A binder for the citrate lyase acyl carrier protein of Enterobacterales faces a chemically mixed site. Its strands carry positive arginines and negative glutamates close to hydrophobic side chains, with a polar loop alongside. Covering such a surface takes charged groups away from water, a cost that new partners must repay.

Target sequence: MAGTLESSDVMIRIGPSSEPGIRLELESLVKQQFGAAIEQVVRETLAKLGVERALVSVDDKGALECILRARVQAAALRAAEQTEIQWSAL

Starting nanobody: EVQLQASGGGLVQPGGSLRLSCAASGISVSAVTTSWYRQAPGKQREVVATIYRRGSTKYQDSVEGRFTISRDMAKNTVYLQMNSLKPEDTAVYFCNAWGTHEEVLEYWGQGTQVTVSS

The two are predicted to dock like this:
Amino acid sequence: MAGTLESSDVMIRIGPSSEPGIRLELESLVKQQFGAAIEQVVRETLAKLGVERALVSVDDKGALECILRARVQAAALRAAEQTEIQWSAL
Amino acid sequence: EVQLQASGGGLVQPGGSLRLSCAASGISVSAVTTSWYRQAPGKQREVVATIYRRGSTKYQDSVEGRFTISRDMAKNTVYLQMNSLKPEDTAVYFCNAWGTHEEVLEYWGQGTQVTVSS
């Protein structure tokens, strides 16, 4: 199989939620066919990181699953590092 | 400064109707996902209805078919039309919005009391 065929990036934004659970908004070029699978990957990745409550926005342009997992992990870690500082600055 | 002003609550008989309004300032209702939550005395706050940025909606099972969430871009307001009200709908209702411009930010309005009393 050739490398990353037809892959696009995905934008993941994560912030603190005042309510329990993962509150997810998903937009995807392939939402009708793969939306449930994308949502499952996002929720599974966050659960493994121990994230129990968050606001999550996913804007997917057809990213491969491994890219999606990597982007979710990176966004969660950035959010955890910046939450207290960024709140005071806003 | 972003603010959400919730209004439209009141006392109504079972079977009646009310329309709640969540007027936004400082942000466009088209740029946020907006939900109505409610909290009855002694119970945890629960989501009732959501309208997403692109306009799709989601409802709690117990209100689906009776409640309709909508928005008016010209008035920058999100509505919850509540029909066929029941005593179990009695609660303080809150509007909640969150957006994803540069950062993910969440906003709450003040509560508005809805009382359905026989």
């Amino acid at each position: 199989m050739a490398g990353t065929l037809e892959s696009s990036d995905v934008m993941i934004r994560i912030g603190p939620s005042s309510e329990p659970g993962i509150r997810l908004e998903l937009e995807s070029l392939v939402k009708q066919q793969f939306g449930a699978a994308i949502e499952q990957v996002v929720r599974e990745t966050l659960a493994k990181l121990g994230v129990e409550r968050a606001l999550v926005s996913v804007d997917d342009k057809g990213a491969l699953e491994c890219i999606l997992r990597a982007r979710v992990q990176a966004a969660a870690l950035r959010a955890a590092e910046q939450t207290e500082i960024q709140w005071s600055a806003l | 400064e972003v603010q959400l002003q919730a209004s439209g609550g009141g006392l109504v008989q079972p079977g009646g109707s009310l329309r709640l309004s969540c007027a936004a300032s400082g942000i466009s209702v088209s740029a946020v996902t907006t939900s109505w939550y409610r909290q009855a005395p002694g119970k945890q706050r629960e989501v009732v209805a959501t309208i997403y940025r692109r306009g799709s909606t989601k409802y709690q099972d117990s209100v689906e078919g009776r409640f309709t969430i909508s928005r008016d871009m010209a008035k920058n307001t999100v509505y919850l039309q509540m029909n066929s009200l029941k005593p179990e709908d009695t609660a303080v209702y809150f509007c909640n919005a969150w957006g994803t411009h540069e950062e993910v930010l969440e906003y709450w309005g003040q509560g508005t009391q809805v009382t359905v009393s026989s």

All structures and binding outcomes here are computed, not measured. Numbering is sequential along each chain rather than by an antibody scheme. Edits are always in the nanobody, and the contact partners named belong to the target.

At the outset, the nanobody's CDR1 and CDR2 loops face the target's Glu25 and Glu27. CDR3 covers Arg13 to Gly15, Arg23 and Leu55 to Ser57, while the framework meets Ser18 and Glu19. Each variant is built on, and compared with, the best design so far, initially this one.

## Variant 1: positions 52 and 96

Changing tyrosine 52 to arginine and asparagine 96 to methionine is predicted to be very damaging. Tyr52 in CDR2 packed against Glu25, and Asn96 in CDR3 hydrogen-bonded to Arg23. No reliable binding geometry emerges, but methionine is a poor replacement for that hydrogen-bond acceptor.

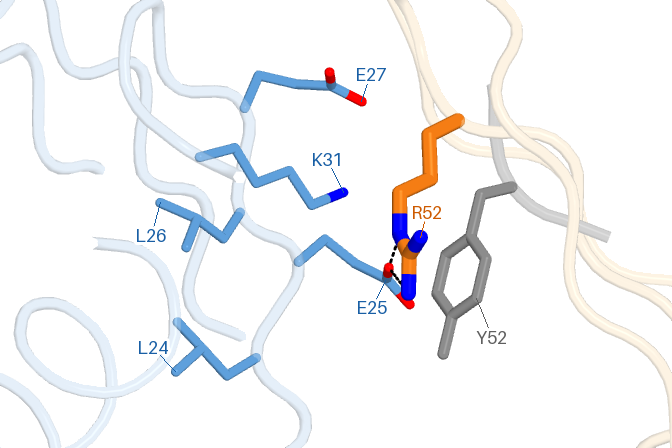
Tyrosine 52 to arginine near Glu25 and Glu27, with the old side chain gray, the new one orange and target residues blue. The close-ups each come from a single predicted structure, whose polar contacts are dashed; the discussion ignores those that don't recur across predictions.

## Variant 2: positions 96 and 100

With asparagine 96 to alanine and threonine 100 to serine, predicted affinity is much lower and the pose uncertain. Thr100 in CDR3 only grazed Arg13 and Ser57, so losing the bond to Arg23 is the likelier cause.

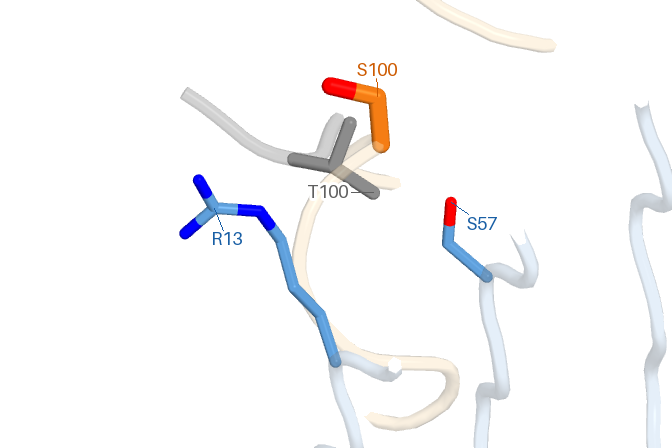
Threonine 100 to serine near Arg13 and Ser57, on the earlier pose.

## Variant 3: positions 33 and 96

Threonine 33 to alanine plus asparagine 96 to glycine is predicted to be severely damaging. The complex cannot be modelled confidently, and neither new side chain could supply the old hydrogen bonds, from Thr33 in CDR1 to Glu25 and from Asn96 to Arg23.

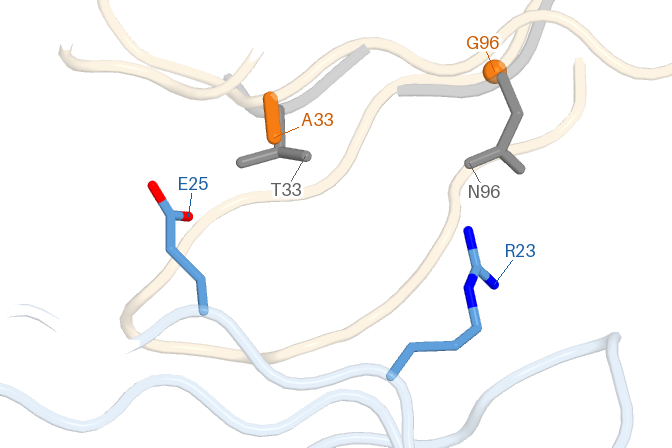
Threonine 33 to alanine and asparagine 96 to glycine near Arg23 and Glu25, on the earlier pose.

## Variant 4: positions 53 and 54

Editing arginine 53 to tyrosine and arginine 54 to histidine leaves predicted affinity far lower. These CDR2 arginines formed salt bridges with Glu25 and Glu27, respectively. Removing positive charge opposite an acidic patch may explain why no dependable pose remains.

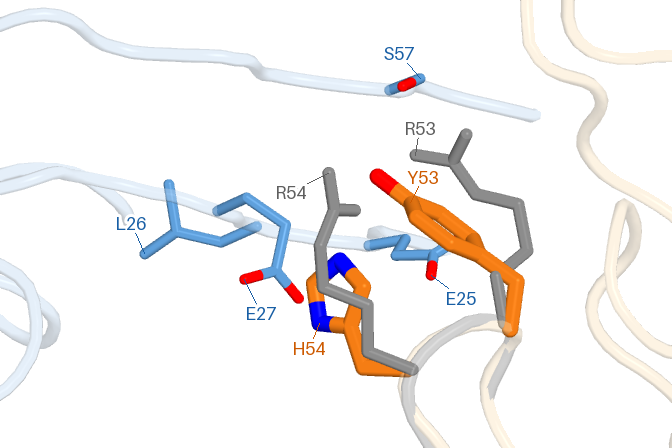
Arginine 53 to tyrosine and arginine 54 to histidine near Glu25 and Glu27, on the earlier pose.

## Variant 5: positions 104 and 105

Valine 104 to glutamine with leucine 105 to tyrosine is predicted to be damaging. In CDR3, Val104 packed against Arg13, Ile14, Gly15 and Leu55, whereas polar Gln104 finds no lasting partner. New packing by Tyr105 on Gly15 and Pro16, and by the nanobody's Trp98 on Leu24, apparently cannot compensate.

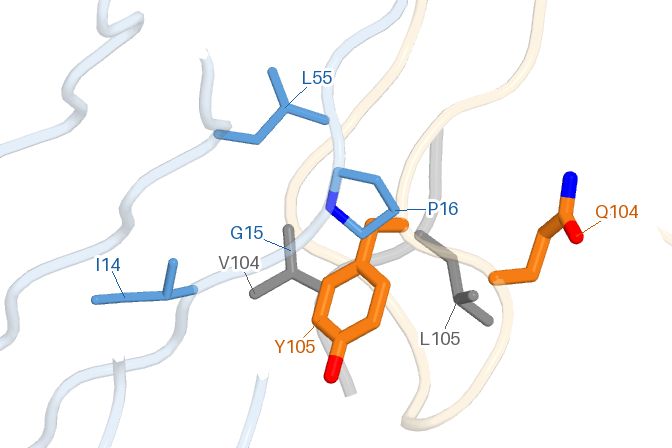
Valine 104 to glutamine and leucine 105 to tyrosine near Gly15, Pro16 and Leu55, with the old binder on the new pose.

## Variant 6: positions 103 and 104

Glutamate 103 to aspartate and valine 104 to isoleucine are predicted to be tolerated, without a clear gain, and are not kept. CDR3 position 103 has no stable contact either way. Ile104 retains valine's partners and adds Val56, consistent with a preference for hydrophobic side chains here.

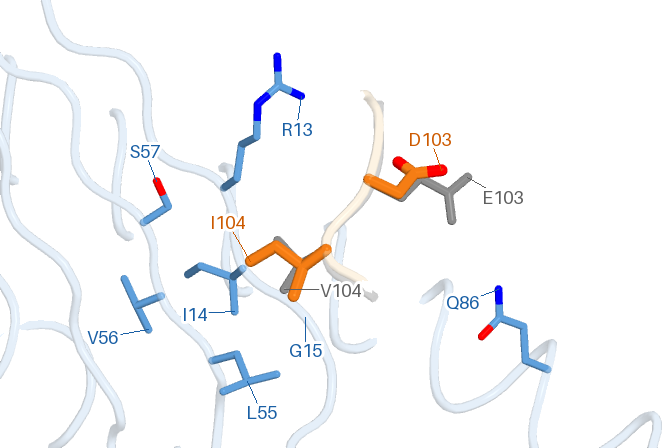
Glutamate 103 to aspartate and valine 104 to isoleucine near Arg13, Leu55 and Val56.

## Variant 7: positions 54 and 106

Predicted affinity is much lower after arginine 54 to methionine and glutamate 106 to glycine, and the pose is unresolved. Glu106 in CDR3 hydrogen-bonded to the backbone and side chain of Ser18, paired with Arg23 and packed against Leu55. Since Arg54's salt bridge goes too, either edit could be responsible.

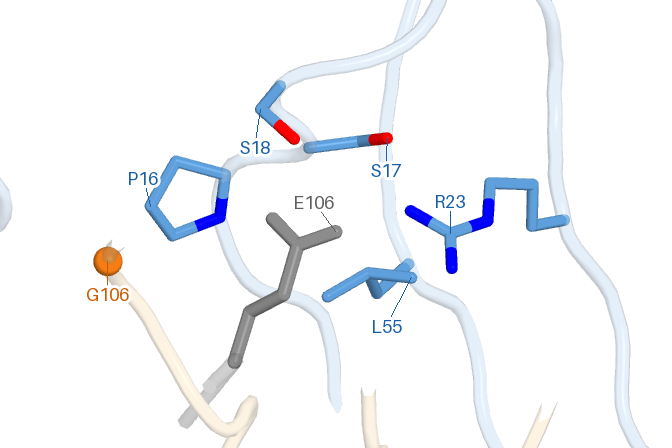
Glutamate 106 to glycine near Ser18, Arg23 and Leu55, on the earlier pose.

## Variant 8: positions 53 and 106

Arginine 53 to tyrosine combined with glutamate 106 to leucine is predicted to be highly damaging. Leucine offers bulk but no charge for Arg23, and tyrosine cannot form a salt bridge with Glu25. No trustworthy pose is found.

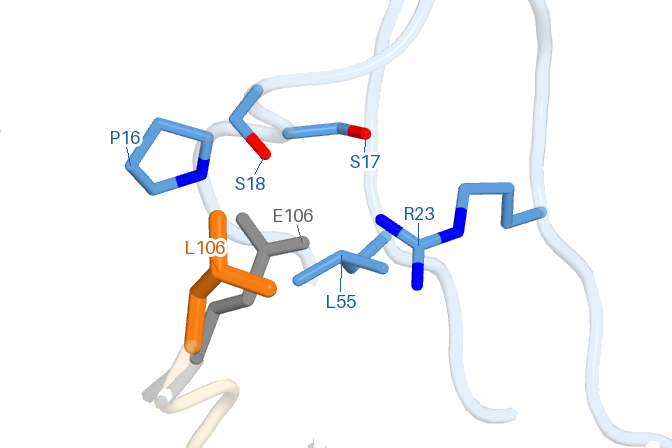
Glutamate 106 to leucine near Ser18 and Arg23, on the earlier pose.

## Variant 9: positions 101 and 102

Histidine 101 to glycine and glutamate 102 to arginine leave predicted affinity about unchanged, and are not adopted. In CDR3, the backbone hydrogen bond from His101 to Arg13 dwindles to a slight touch, and position 102 loses its marginal contact there. Neither interaction appears essential.

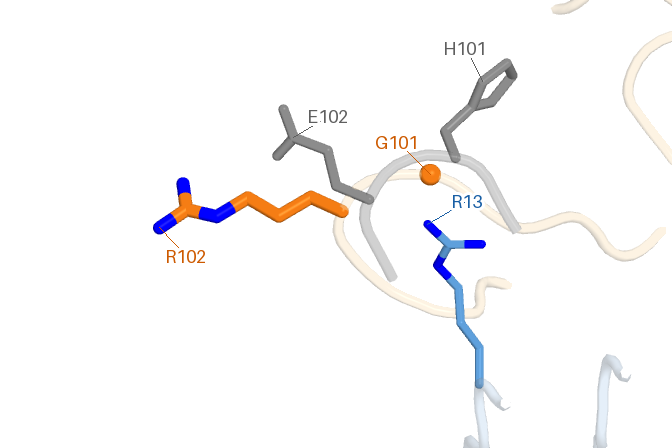
Histidine 101 to glycine and glutamate 102 to arginine near Arg13.

## Variant 10: positions 103 and 106

For glutamate 103 to serine with glutamate 106 to isoleucine, predicted affinity is far lower, with no convincing pose. Glu103 had no regular partner, so suspicion falls on losing the Glu106 carboxylate that linked Ser18 and Arg23.

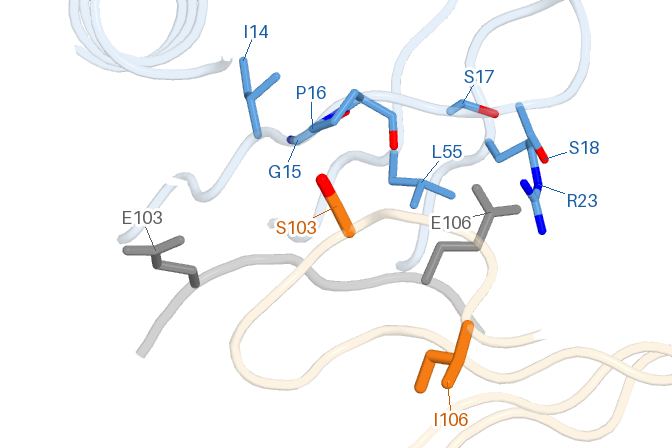
Glutamate 103 to serine and glutamate 106 to isoleucine near Ser18 and Arg23, on the earlier pose.

## Variant 11: positions 96 and 106

Asparagine 96 to lysine alongside glutamate 106 to tyrosine is predicted to be very damaging. Both original residues engaged Arg23. The pose is uncertain, but removing a negative charge and adding a positive one plausibly repels that arginine.

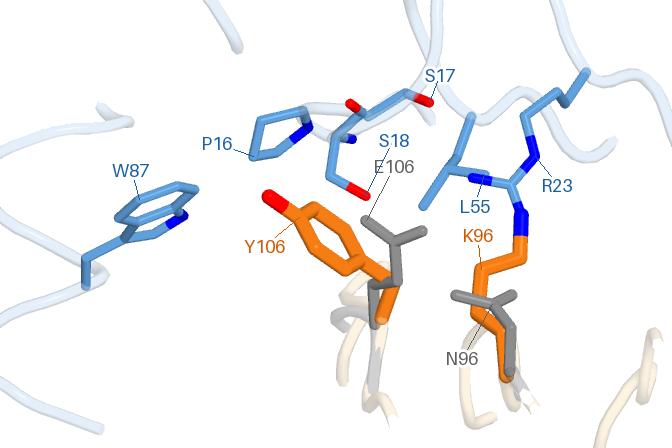
Asparagine 96 to lysine and glutamate 106 to tyrosine near Ser18 and Arg23, on the earlier pose.

## Variant 12: positions 53 and 100

Arginine 53 to phenylalanine and threonine 100 to serine give lower predicted affinity. Phe53 packs against Glu25 and Glu27, but the salt bridge and backbone hydrogen bond to Glu25 disappear. Ser100 remains peripheral, suggesting that the ring is a poor substitute for charge.

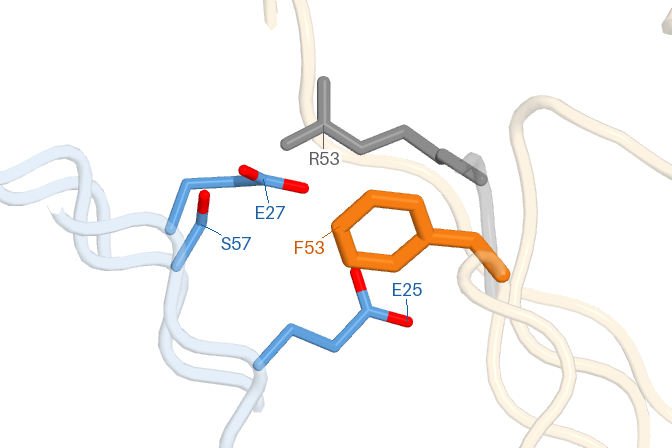
Arginine 53 to phenylalanine near Glu25 and Glu27.

## Variant 13: positions 101 and 103

Histidine 101 to isoleucine with glutamate 103 to tyrosine is predicted to be damaging, and the pose is unreliable. The old contacts explain little, since the only steady one, His101's backbone bond to Arg13, proved dispensable in variant 9.

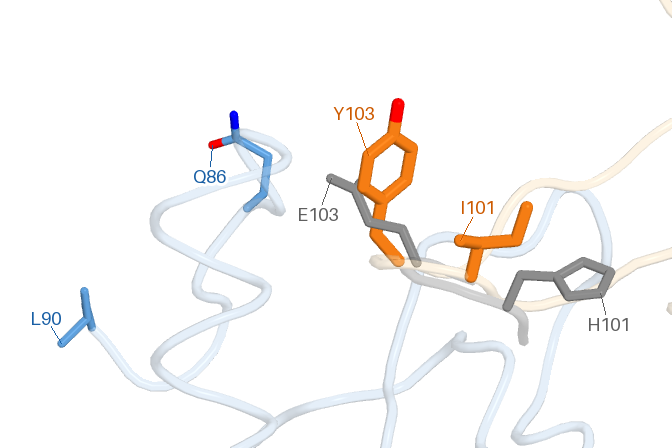
Histidine 101 to isoleucine and glutamate 103 to tyrosine, with Gln86 and Leu90.

## Variant 14: positions 33 and 96

After threonine 33 to serine and asparagine 96 to phenylalanine, predicted affinity is much lower and no pose is secure. Serine keeps a hydroxyl that could reach Glu25, so the likelier problem is phenylalanine, which lacks asparagine's acceptor for Arg23.

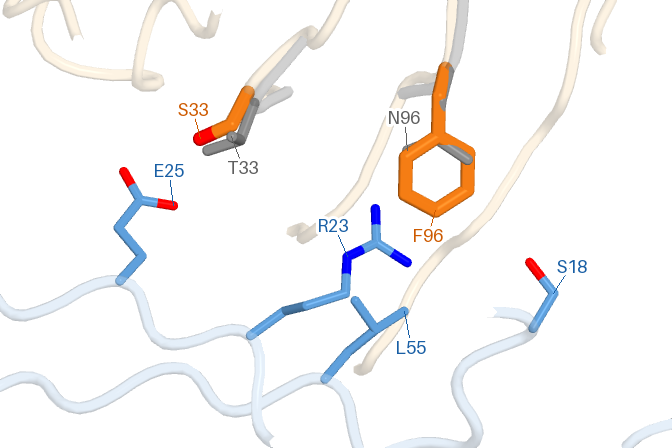
Threonine 33 to serine and asparagine 96 to phenylalanine near Arg23 and Glu25, on the earlier pose.

## Variant 15: positions 52 and 105

Tyrosine 52 to asparagine with leucine 105 to tyrosine is predicted to be advantageous, and this becomes the best design so far. The contacts do not explain the gain. Asn52 only brushes Glu25, where tyrosine packed; Tyr105, like leucine, has no persistent partner; and the nanobody's Arg53 loses its backbone bond to Glu25.

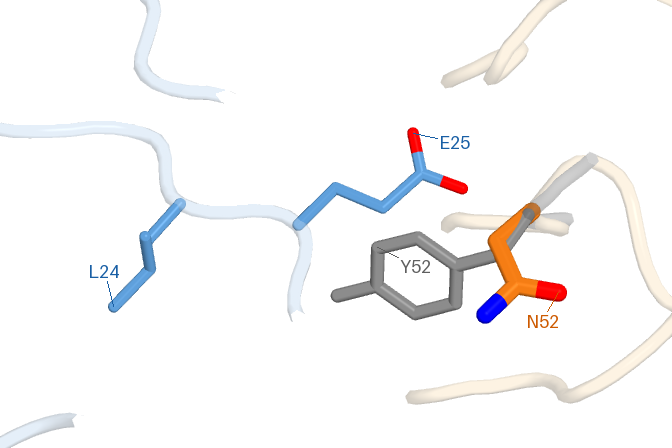
Tyrosine 52 to asparagine near Leu24 and Glu25.

## Variant 16: positions 100 and 102

Threonine 100 to tryptophan and glutamate 102 to arginine give higher predicted affinity, and both are carried forward. Thr100 now packed only against Arg13, whereas Trp100 spans Arg13, Glu25 and Ser57. Position 102 still just grazes Arg13, and the nanobody's Arg54 loses its salt bridge to Glu27. Broader packing by the indole is a plausible cause, though the edits are not separated.

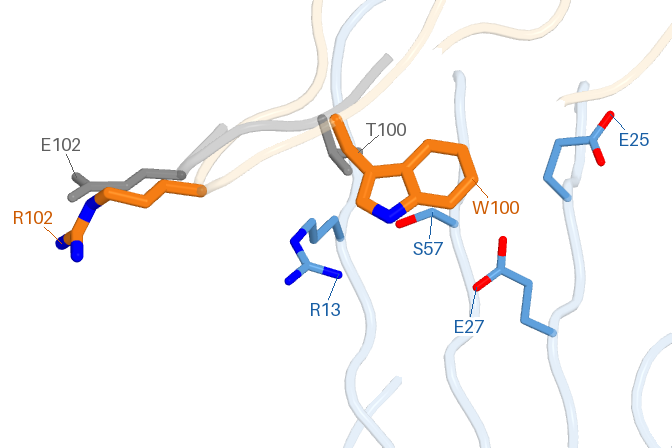
Threonine 100 to tryptophan and glutamate 102 to arginine near Arg13, Glu25 and Ser57.

## Variant 17: positions 53 and 101

Arginine 53 to leucine plus histidine 101 to valine is predicted to be strongly damaging. A slight touch on Glu27 and the backbone bond to Arg13 vanish, although the nanobody's Arg54 regains Glu27. These small losses hardly account for the drop; branched valine may distort CDR3.

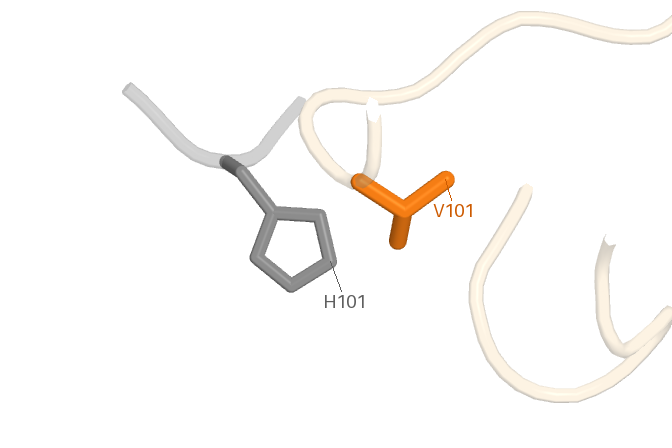
Histidine 101 to valine, with the old binder on the new pose and no target residue close enough to draw.

## Variant 18: positions 98 and 100

With tryptophan 98 to glutamine and tryptophan 100 to leucine, predicted affinity is far lower and the pose indeterminate. Trp98 in CDR3 covered Arg23, Glu25, Leu55 and Val56, while Trp100 covered Arg13, Glu25 and Ser57. Smaller side chains probably cannot replace these broad rings.

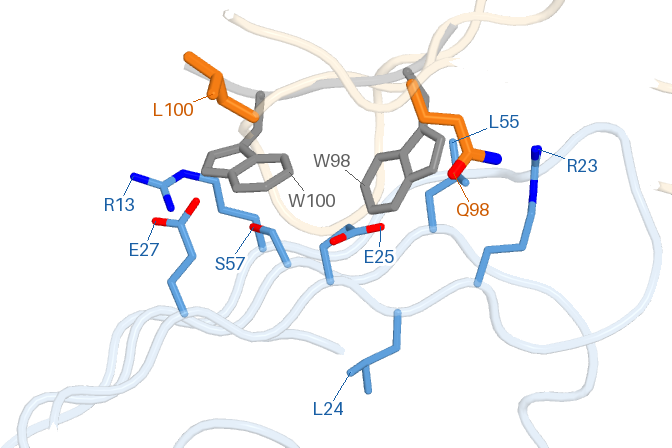
Tryptophan 98 to glutamine and tryptophan 100 to leucine near Arg13, Glu25 and Leu55, on the earlier pose.

## Variant 19: positions 100 and 101

Tryptophan 100 to glutamine and histidine 101 to alanine are predicted to be damaging. Gln100 packs against and hydrogen-bonds to Arg13 and Ser57, but misses Glu25. Ala101 keeps the backbone bond, and the nanobody's Arg54 recovers its Glu27 salt bridge. Extra polar contacts apparently do not repay the loss of the rings.

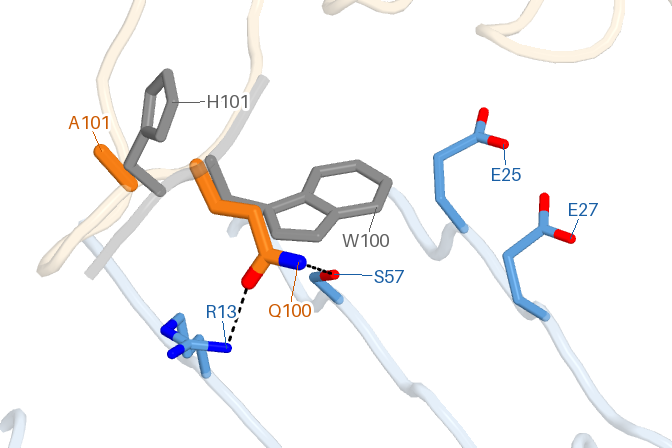
Tryptophan 100 to glutamine and histidine 101 to alanine near Arg13, Glu25 and Ser57.

## What the target asks of a binder

The best design overall is variant 16, carrying Asn52, Trp100, Arg102 and Tyr105. Its predicted affinity is much higher than at the start, and its interface is modelled with moderate confidence.

Final nanobody: EVQLQASGGGLVQPGGSLRLSCAASGISVSAVTTSWYRQAPGKQREVVATINRRGSTKYQDSVEGRFTISRDMAKNTVYLQMNSLKPEDTAVYFCNAWGWHREVYEYWGQGTQVTVSS

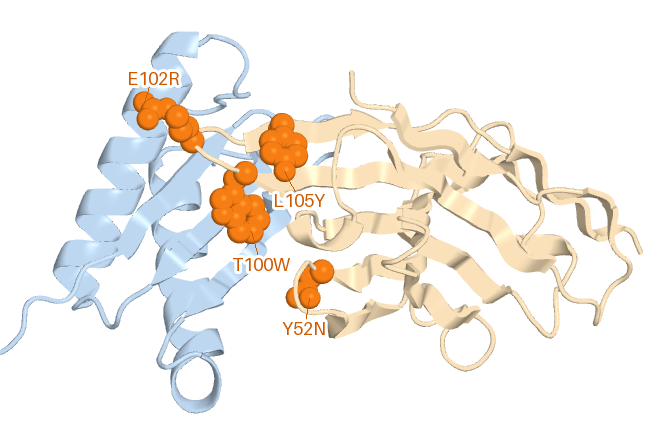
The final complex, with the target pale blue, the binder pale orange and the changed side chains as orange spheres.

Because edits came in pairs, the preferences of single positions are inferences. The predictions favor polar partners for the target's Arg23: an acceptor such as asparagine at 96, and glutamate at 106, which also holds Ser18. They favor tryptophans at 98 and 100 across the strands, and valine or isoleucine at 104 against Gly15 and Leu55. The nanobody's Thr33 supplies a hydroxyl for Glu25, while its unedited framework residues Tyr37, Arg45 and Trp108 engage Ser18, Glu19 and Arg23.

The predictions disfavor hydrophobic or truncated replacements at 96 and 106, positive charge beside Arg23, glutamine at 104, and valine or isoleucine at 101. They also favor leaving arginines 53 and 54 in place, even though neither makes a firm contact in the final model.